The starting design was a minibinder of 73 residues that had no reliable predicted placement on its target, a methyltransferase domain-containing protein from the PVC group. All structures and outcomes described here were computed, and none was measured in a laboratory.

Target sequence: MADAQDINRNQAAKFYTAAKSSRQYYESFLVSNCLDKNVLEYGCGSGSYSFFLARHLANKVTGIDISAAAIESARAQAKVQNLGKAAFLVMDAEATEFDDDCFDVICGTGILHHLNLGKALKEIARILRPGGSAIFIEPMGYNQAINIYRRLTPHLRVKDEHPLKYEDLRLIKSFFQEADFKFFHFFSLLAVPFRNMAIFPFLLNFLDYIDGKLAALLPFLRIFYWQVVITLKNQDKSRSLGV

Starting binder sequence: GEPPTEFLFRLNKKDKDRVAAIKKKYDAPDIIVVMYIKGETLYALIKLEPGGDYERFMRNYEELLKVKEESEQ

Backbone model:
């Protein structure tokens, strides 16, 4: 079984030890929206969340990734786990081979910041059913501690990596009138140096609580948070035909 | 072959308070619990974070299983 552990280990694991609250929000959305639905995972990697969805929630899960090696691994693991509801395809998320209106839900973690966002958003809007939903967890580009880390570890960066900025959030809003942004992990990053100590779980929970209160009291700080969870609702295309 | 670290329960919404008490009892940084009601069904996801207390997690699982079994009688 591939789970949230595998995703965290693959994405600069020390900082992702603090990413509990954003994962909880994302997983809560999946439970709420994917039951008996046809789900597409954008940038599925080795299949961790696709297996979770196929095992517990979805009618059918399709996972796509540009990496043939990742897809081969996901297919092999799906066979081992007898997950007939999960299918994995090597595919470019900016220009998929799916028909219009194919999916009830599209989800992804750490994928949009690798893509040409405008192309990806157009494709998401095309393949998502009218009134369908999408959710993504993505890094933001304004957290100073994370930006210092990025500058000190260029060998861990892929060349097409571009954490989201304010203009990217505006672009998302221009494609999806029903787009919501929830921001996670500001002071909770202060727990990272203590990740191997017994106090870590308690410190993390406390700092996550403070982060939530600050986002509510001081909204201008939200853009400096490390991660954004983006939820989208596709427009009802049958109603728009009246134009 | 690894031991399971996540379970999704489909329970009756009448058991919401009992499940919430179990969630509070096992509230810990290494155990994620999500509750969601749709129609008459209460969905409860429990998940153990890496390196978490597996024995405590399985006691949480067993209490939720008992709620399910007692509700189906």
């Amino acid at each position: 079984m591939a789970d949230a552990q595998d995703i965290n280990r693959n994405q600069a694991a020390k900082f992702y030890t603090a990413a509990k609250s954003s994962r909880q929000y994302y997983e809560s959305f999946l439970v709420s929206n994917c039951l008996d639905k046809n789900v597409l995972e954008y940038g599925c990697g080795s299949g961790s969340y696709s297996f979770f969805l196929a095992r517990h929630l979805a009618n059918k899960v399709t996972g796509i990734d540009i990496s043939a090696a990742a897809i081969e691994s996901a297919r092999a693991q799906a066979k081992v786990q007898n997950l007939g509801k999960a299918a994995f395809l090597v595919m470019d998320a900016e220009a998929t081979e799916f028909d219009d209106d194919c999916f009830d839900v599209i989800c992804g973690t750490g994928i949009l910041h690798h893509l040409n966002l405008g192309k990806a958003l157009k494709e998401i809007a095309r393949i998502l059913r009218p009134g369908g939903s999408a959710i993504f967890i993505e890094p933001m580009g304004y957290n100073q501690a994370i930006n210092i880390y990025r500058r000190l570890t260029p060998h861990l960066r892929v060349k097409d990596e571009h954490p989201l900025k304010y203009e990217d959030l505006r672009l998302i809003k221009s494609f999806f009138q029903e787009a919501d942004f929830k921001f996670f992990h500001f002071f909770s990053l202060l727990a990272v140096p203590f990740r191997n100590m017994a106090i870590f779980p308690f410190l993390l929970n406390f700092l996550d609580y403070i982060d939530g209160k600050l986002a509510a009291l001081l909204p201008f700080l939200r853009i400096f948070y490390w991660q954004v969870v983006i939820t989208l609702k596709n427009q009802d295309k049958s109603r728009s035909l009246g134009v | 072959g690894e031991p399971p670290t996540e379970f999704l329960f489909r329970l009756n919404k009448k058991d919401k308070d009992r499940v919430a008490a179990i969630k509070k009892k096992y509230d810990a940084p290494d155990i994620i619990v999500v509750m969601y009601i749709k129609g008459e069904t209460l969905y409860a996801l429990i998940k153990l974070e890496p390196g978490g207390d597996y024995e405590r997690f399985m006691r949480n699982y067993e209490e939720l299983l008992k709620v399910k079994e007692e509700s189906e009688q």

Each step introduced one or more mutations into the best design so far, called the parent, and was judged against it.

## Step 1: Pro29

Alanine in place of Pro29 was predicted to be neutral. The mutation removed a rigid ring from a binder loop, but the binder remained without a settled position on the target, so there were no contacts to compare. The starting design stayed as the parent.

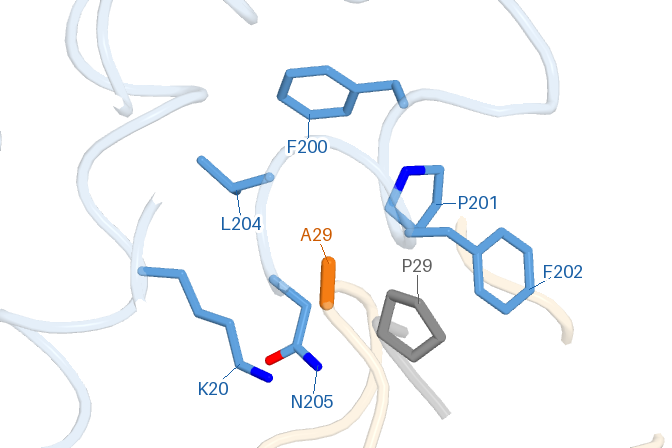
Alanine (orange) in place of Pro29 (gray), with target residues in blue, including Lys20, Phe200, Pro201 and Leu204. Here and below, any dashes link polar atoms that lie close in one sampled model; the text goes by what most predictions agree on, which may be fewer bonds.

## Step 2: Glu6

Histidine in place of Glu6 was expected to hurt. It exchanged a negative charge on the binder's first strand for a mostly neutral ring. Neither version could be placed reliably, which left the decline unexplained, and the mutation was dropped.

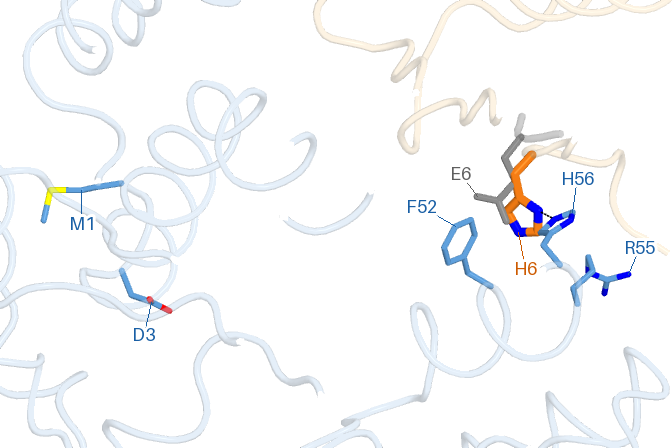
Histidine in place of Glu6, shown with target Phe52, Arg55 and His56.

## Step 3: Glu6 again

With aspartate in place of Glu6, predicted affinity increased greatly. The binder now took up a defined position, in which Asp6 lay against target Phe52, formed a salt bridge with target Arg55 and hydrogen-bonded to target His56.

Aspartate has the same charge as glutamate but is one methylene shorter, so charge alone could not account for the gain. The shorter, less flexible side chain probably held its carboxylate where both polar partners could reach it. This design became the parent.

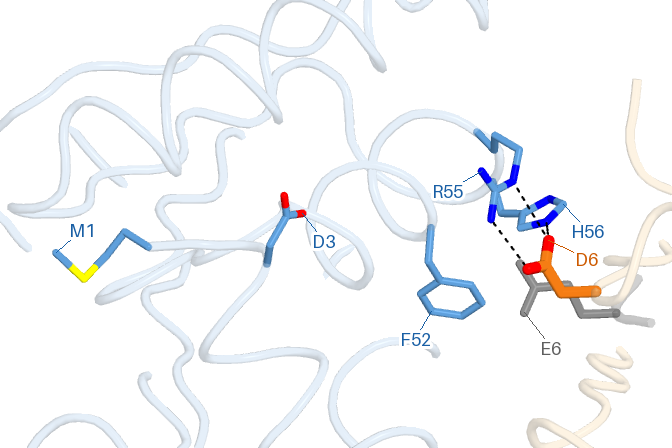
Aspartate in place of Glu6, shown with target Phe52, Arg55 and His56.

## Step 4: Val33, Leu45 and Lys47

Serine in place of Val33, glycine in place of Leu45 and arginine in place of Lys47 were together predicted to be strongly deleterious. On the second strand, the backbone of Val33 had hydrogen-bonded to target Gln24, whereas Ser33 only grazed target Ser28. On the third, Leu45 had rested on target Val31 and Phe52, and glycine made no lasting contact. Arg47 kept the lysine's salt bridge to target Glu27, and also reached target Ser48, Tyr49 and Phe52.

The whole binder shifted, losing the hydrogen bonds from its Arg10 and Ala28 to the target. Removing the leucine's hydrophobic bulk was a plausible cause, although this step could not separate the three mutations. The parent was retained.

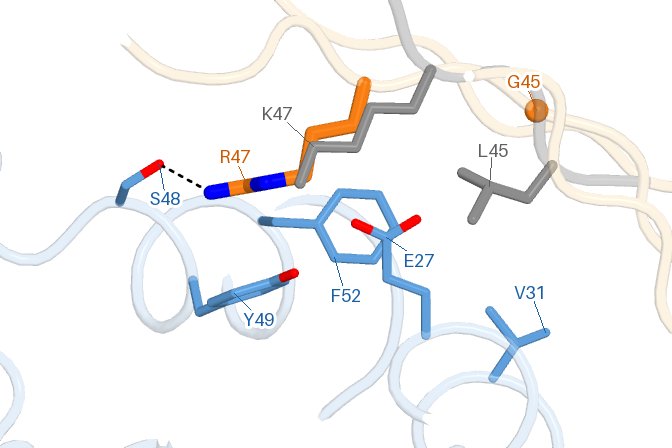
Arginine in place of Lys47 and glycine in place of Leu45, with target Glu27, Val31, Ser48, Tyr49 and Phe52.

## Step 5: Ala28

Serine in place of Ala28 sharply decreased predicted affinity. Either residue in this binder loop made a backbone hydrogen bond to target Lys20. Nearby, binder Asp27 gained a hydrogen bond to target Gln24, while binder Ile32 lost its packing against target Glu27. The added hydroxyl may have nudged the loop and the following strand, but these modest changes hardly explained so large a loss. Ala28 was kept.

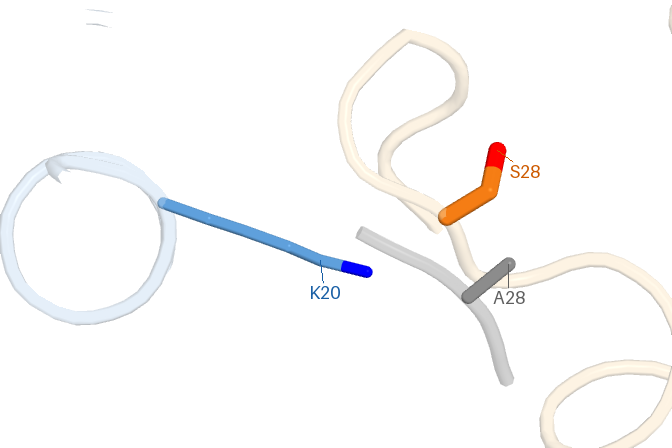
Serine in place of Ala28, with target Lys20.

## Step 6: Lys47

Arginine in place of Lys47, this time alone, was predicted to be beneficial. Like lysine, it leaned on target Glu27 and formed a salt bridge with it. What changed was that binder Glu49 no longer sat close to the like charge of that same target glutamate. The broader guanidinium group may have preserved the ion pair while letting the two acids separate.

The result also suggested that arginine by itself had not caused the loss in step 4. Arg47 joined Asp6 in the new parent.

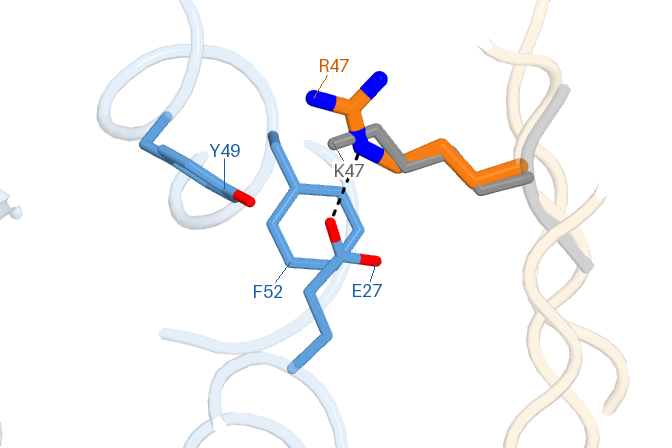
Arginine in place of Lys47, with target Glu27, Tyr49 and Phe52.

## Step 7: Leu8

Aspartate in place of Leu8 was expected to hurt badly. Leu8, on the first strand, had packed against target His56, and with aspartate there the binder lost its defined placement. A carboxylate is costly to shield from water and offers little nonpolar surface, so it probably could not cover the histidine ring as leucine did. The parent was unchanged.

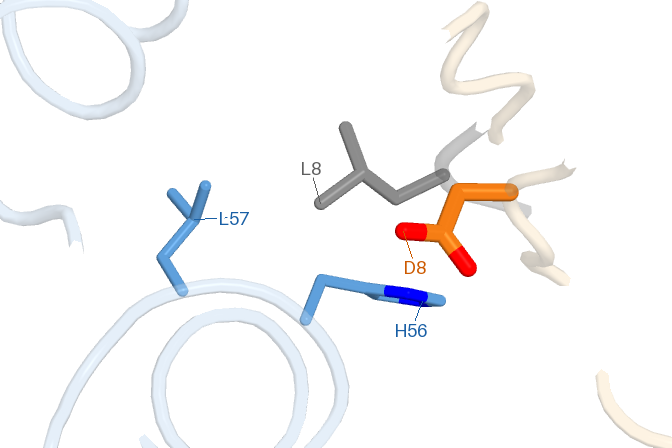
Aspartate in place of Leu8, with target His56 and Leu57.

## Step 8: Glu49

Aspartate in place of Glu49 left predicted affinity about the same. Both acids formed a salt bridge from this binder loop to target Arg23, suggesting that length mattered less here than at position 6. At target His56, binder Asp6 gained packing while binder Arg10 lost its hydrogen bond to the backbone. The mutation was not carried forward.

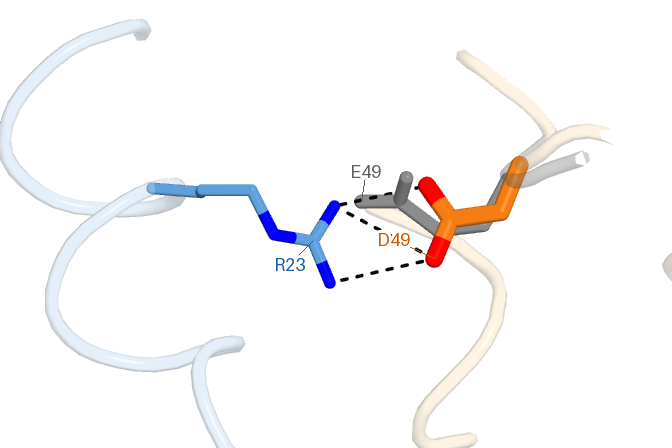
Aspartate in place of Glu49, with target Arg23.

## Step 9: Arg47

Tyrosine in place of Arg47 was predicted to be highly deleterious. The arginine had paired with target Glu27, whereas the tyrosine variant found no dependable position on the target. An uncharged aromatic ring cannot make that salt bridge, and its rigid bulk may also have fitted poorly. Arg47 stayed.

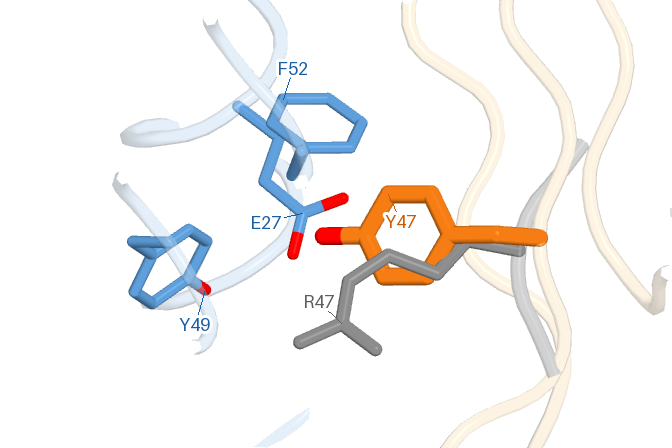
Tyrosine in place of Arg47, overlaid on the parent's pose, with target Glu27, Tyr49 and Phe52.

## Step 10: Arg47 again

With glutamine in place of Arg47, predicted affinity decreased steeply. Glutamine hydrogen-bonded to target Arg23 instead of pairing with target Glu27, which binder Leu45 now touched. Farther away, binder Pro29 lost contact with target Leu204, and binder Tyr36 with target Leu35.

Both uncharged replacements had thus fared poorly, while lysine and arginine each supported the salt bridge. Positive charge appeared to be the main requirement here, and the parent was kept.

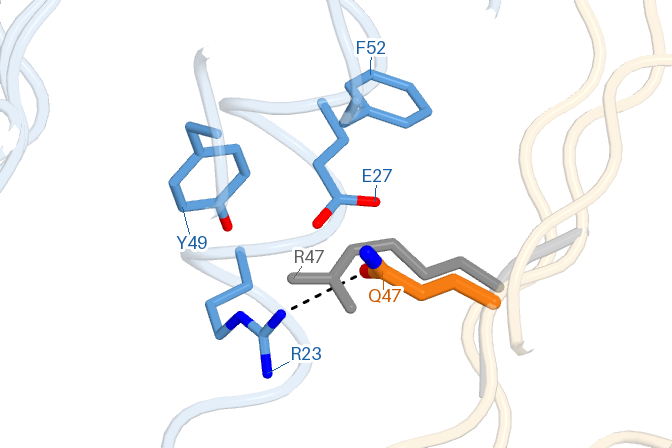
Glutamine in place of Arg47, with target Arg23, Glu27, Tyr49 and Phe52.

## Step 11: Ala28, Tyr43 and Glu49

The combination of tryptophan in place of Ala28, valine in place of Tyr43 and tryptophan in place of Glu49 was expected to hurt severely. Trp28 lay against target Lys20 and Pro201 but lacked alanine's backbone hydrogen bond to the lysine. Tyr43, on the third strand, had packed against target Leu35, while the smaller valine only brushed that residue and target Val31. Trp49 rested on target Arg23 where there had been a salt bridge.

The new aromatic contacts apparently did not repay what was lost, though no single mutation could be blamed. None was adopted.

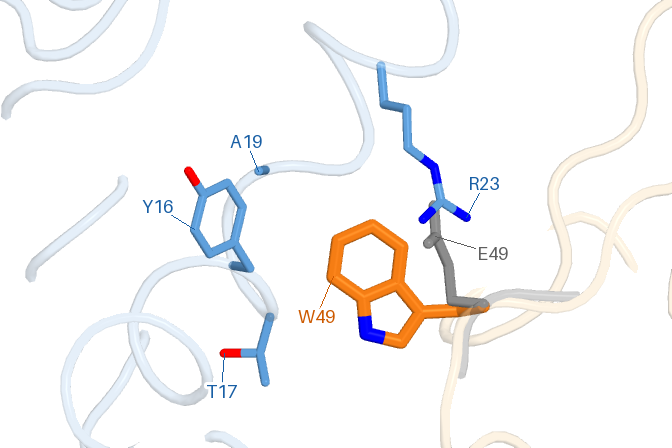
Tryptophan in place of Glu49, with target Tyr16, Thr17, Ala19 and Arg23.

## Step 12: Asn60

Alanine in place of Asn60 brought a large decrease in predicted affinity. Neither residue, in the binder's second helix, made persistent contact with the target. Even so, binder Ile31 lost its backbone hydrogen bond to target Lys20, and binder Ile32 came away from target Arg23 and Glu27. Asn60 may have helped the binder's own fold to position the second strand, although the contacts did not show how. It was retained.

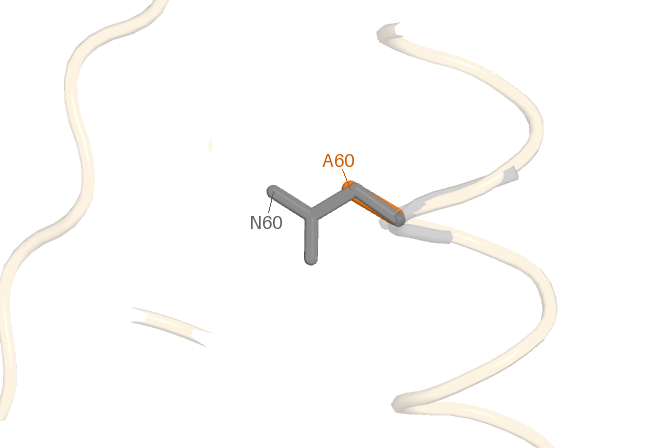
Alanine in place of Asn60, with no target residue near enough to be shown.

## Step 13: Asp6, Pro29 and Ile32

Tyrosine in place of Asp6, arginine in place of Pro29 and leucine in place of Ile32 were jointly predicted to be very deleterious. In the parent, Asp6 had engaged target Phe52, Arg55 and His56, Pro29 had nestled against target Phe200, Pro201 and Leu204, and Ile32 had lain along target Arg23, Gln24 and Glu27. The variant could no longer be placed with confidence.

Losing the acid, bringing a charge to a hydrophobic patch and altering the branching at position 32 could each have contributed. All three mutations were discarded.

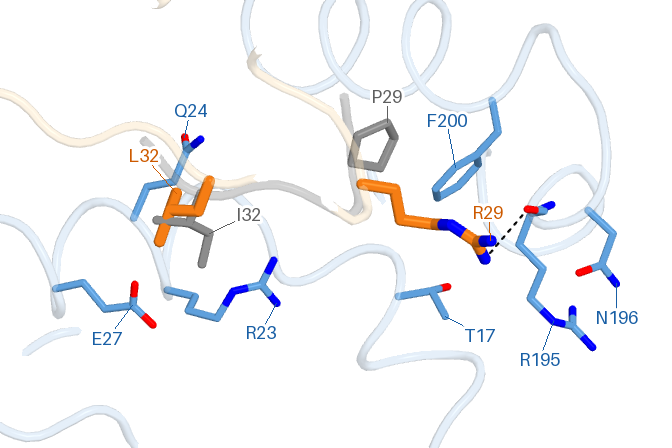
Arginine in place of Pro29 and leucine in place of Ile32, with target residues including Arg23, Gln24, Glu27 and Phe200.

## Step 14: Leu45

Asparagine in place of Leu45 was expected to hurt considerably. Leucine had covered target Val31 and Phe52, and the asparagine variant had no clear binding position. Because the two side chains are broadly similar in shape, the likely problem was a polar amide facing a nonpolar surface. This agreed with the suspicion about glycine in step 4, and Leu45 remained.

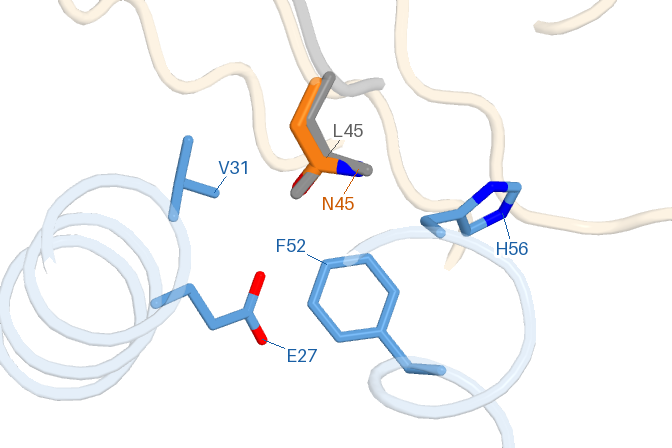
Asparagine in place of Leu45, with target Glu27, Val31, Phe52 and His56.

## Step 15: Pro4, Val33 and Arg59

With glutamine in place of Pro4, serine in place of Val33 and lysine in place of Arg59, predicted affinity increased. Gln4 lightly touched target Arg55 and His56 from a loop where proline had made no stable contact. Ser33 preserved the backbone hydrogen bond to target Gln24, and position 59, in the second helix, stayed out of the interface.

Binder Asp6 gained packing and a backbone hydrogen bond with target His56. Replacing the nearby proline might have let the first strand settle closer, but the gain could be credited only to the three mutations together. All were carried forward.

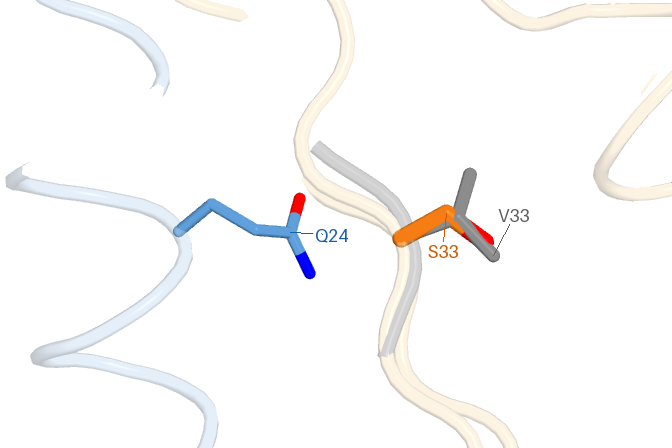
Serine in place of Val33, with target Gln24.

## The resulting design

The design from step 15 was the best overall, with a confidently modelled interface and far higher predicted affinity than the start. It differed from the start by Gln4, Asp6, Ser33, Arg47 and Lys59.

Final binder sequence: GEPQTDFLFRLNKKDKDRVAAIKKKYDAPDIISVMYIKGETLYALIRLEPGGDYERFMKNYEELLKVKEESEQ

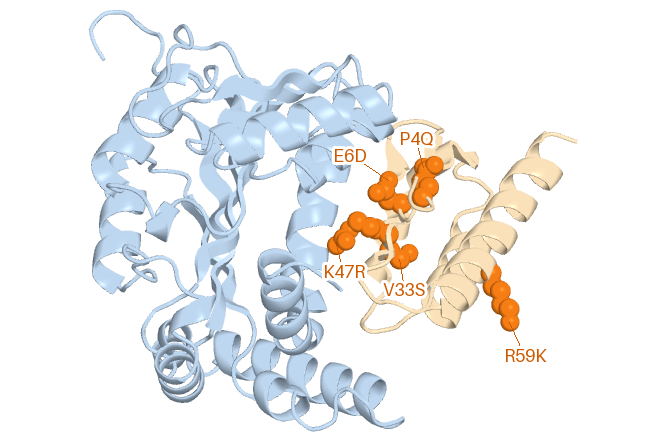
The whole final complex, with the target in pale blue, the binder in pale orange and the side chains that differ from the start as orange spheres.

## What this target wants from a binder

The predictions favored two well-placed charges on the binder. Position 6 did best with aspartate, facing target Arg55 and His56, and even glutamate was no substitute. Position 47 called for a positive charge opposite target Glu27, preferably arginine. Binder position 49 was more tolerant, pairing with target Arg23 through either acid.

Nonpolar packing accompanied these charges, with binder Leu8 on target His56 and binder Leu45 on target Val31 and Phe52. Binder Pro29 met the patch around target Phe200, while binder Ile32, Val34, Tyr36 and Tyr43 lined the target from Arg23 to Leu35, though their separate contributions were not established. Binder positions 28, 31 and 33 supplied backbone hydrogen bonds to target Lys20 and Gln24.

The predictions argued against aspartate at binder position 8, asparagine at 45 and uncharged residues at 47. They also favored keeping binder Ala28 and Asn60, where even small mutations were costly and appeared to loosen the second strand's hold on the target.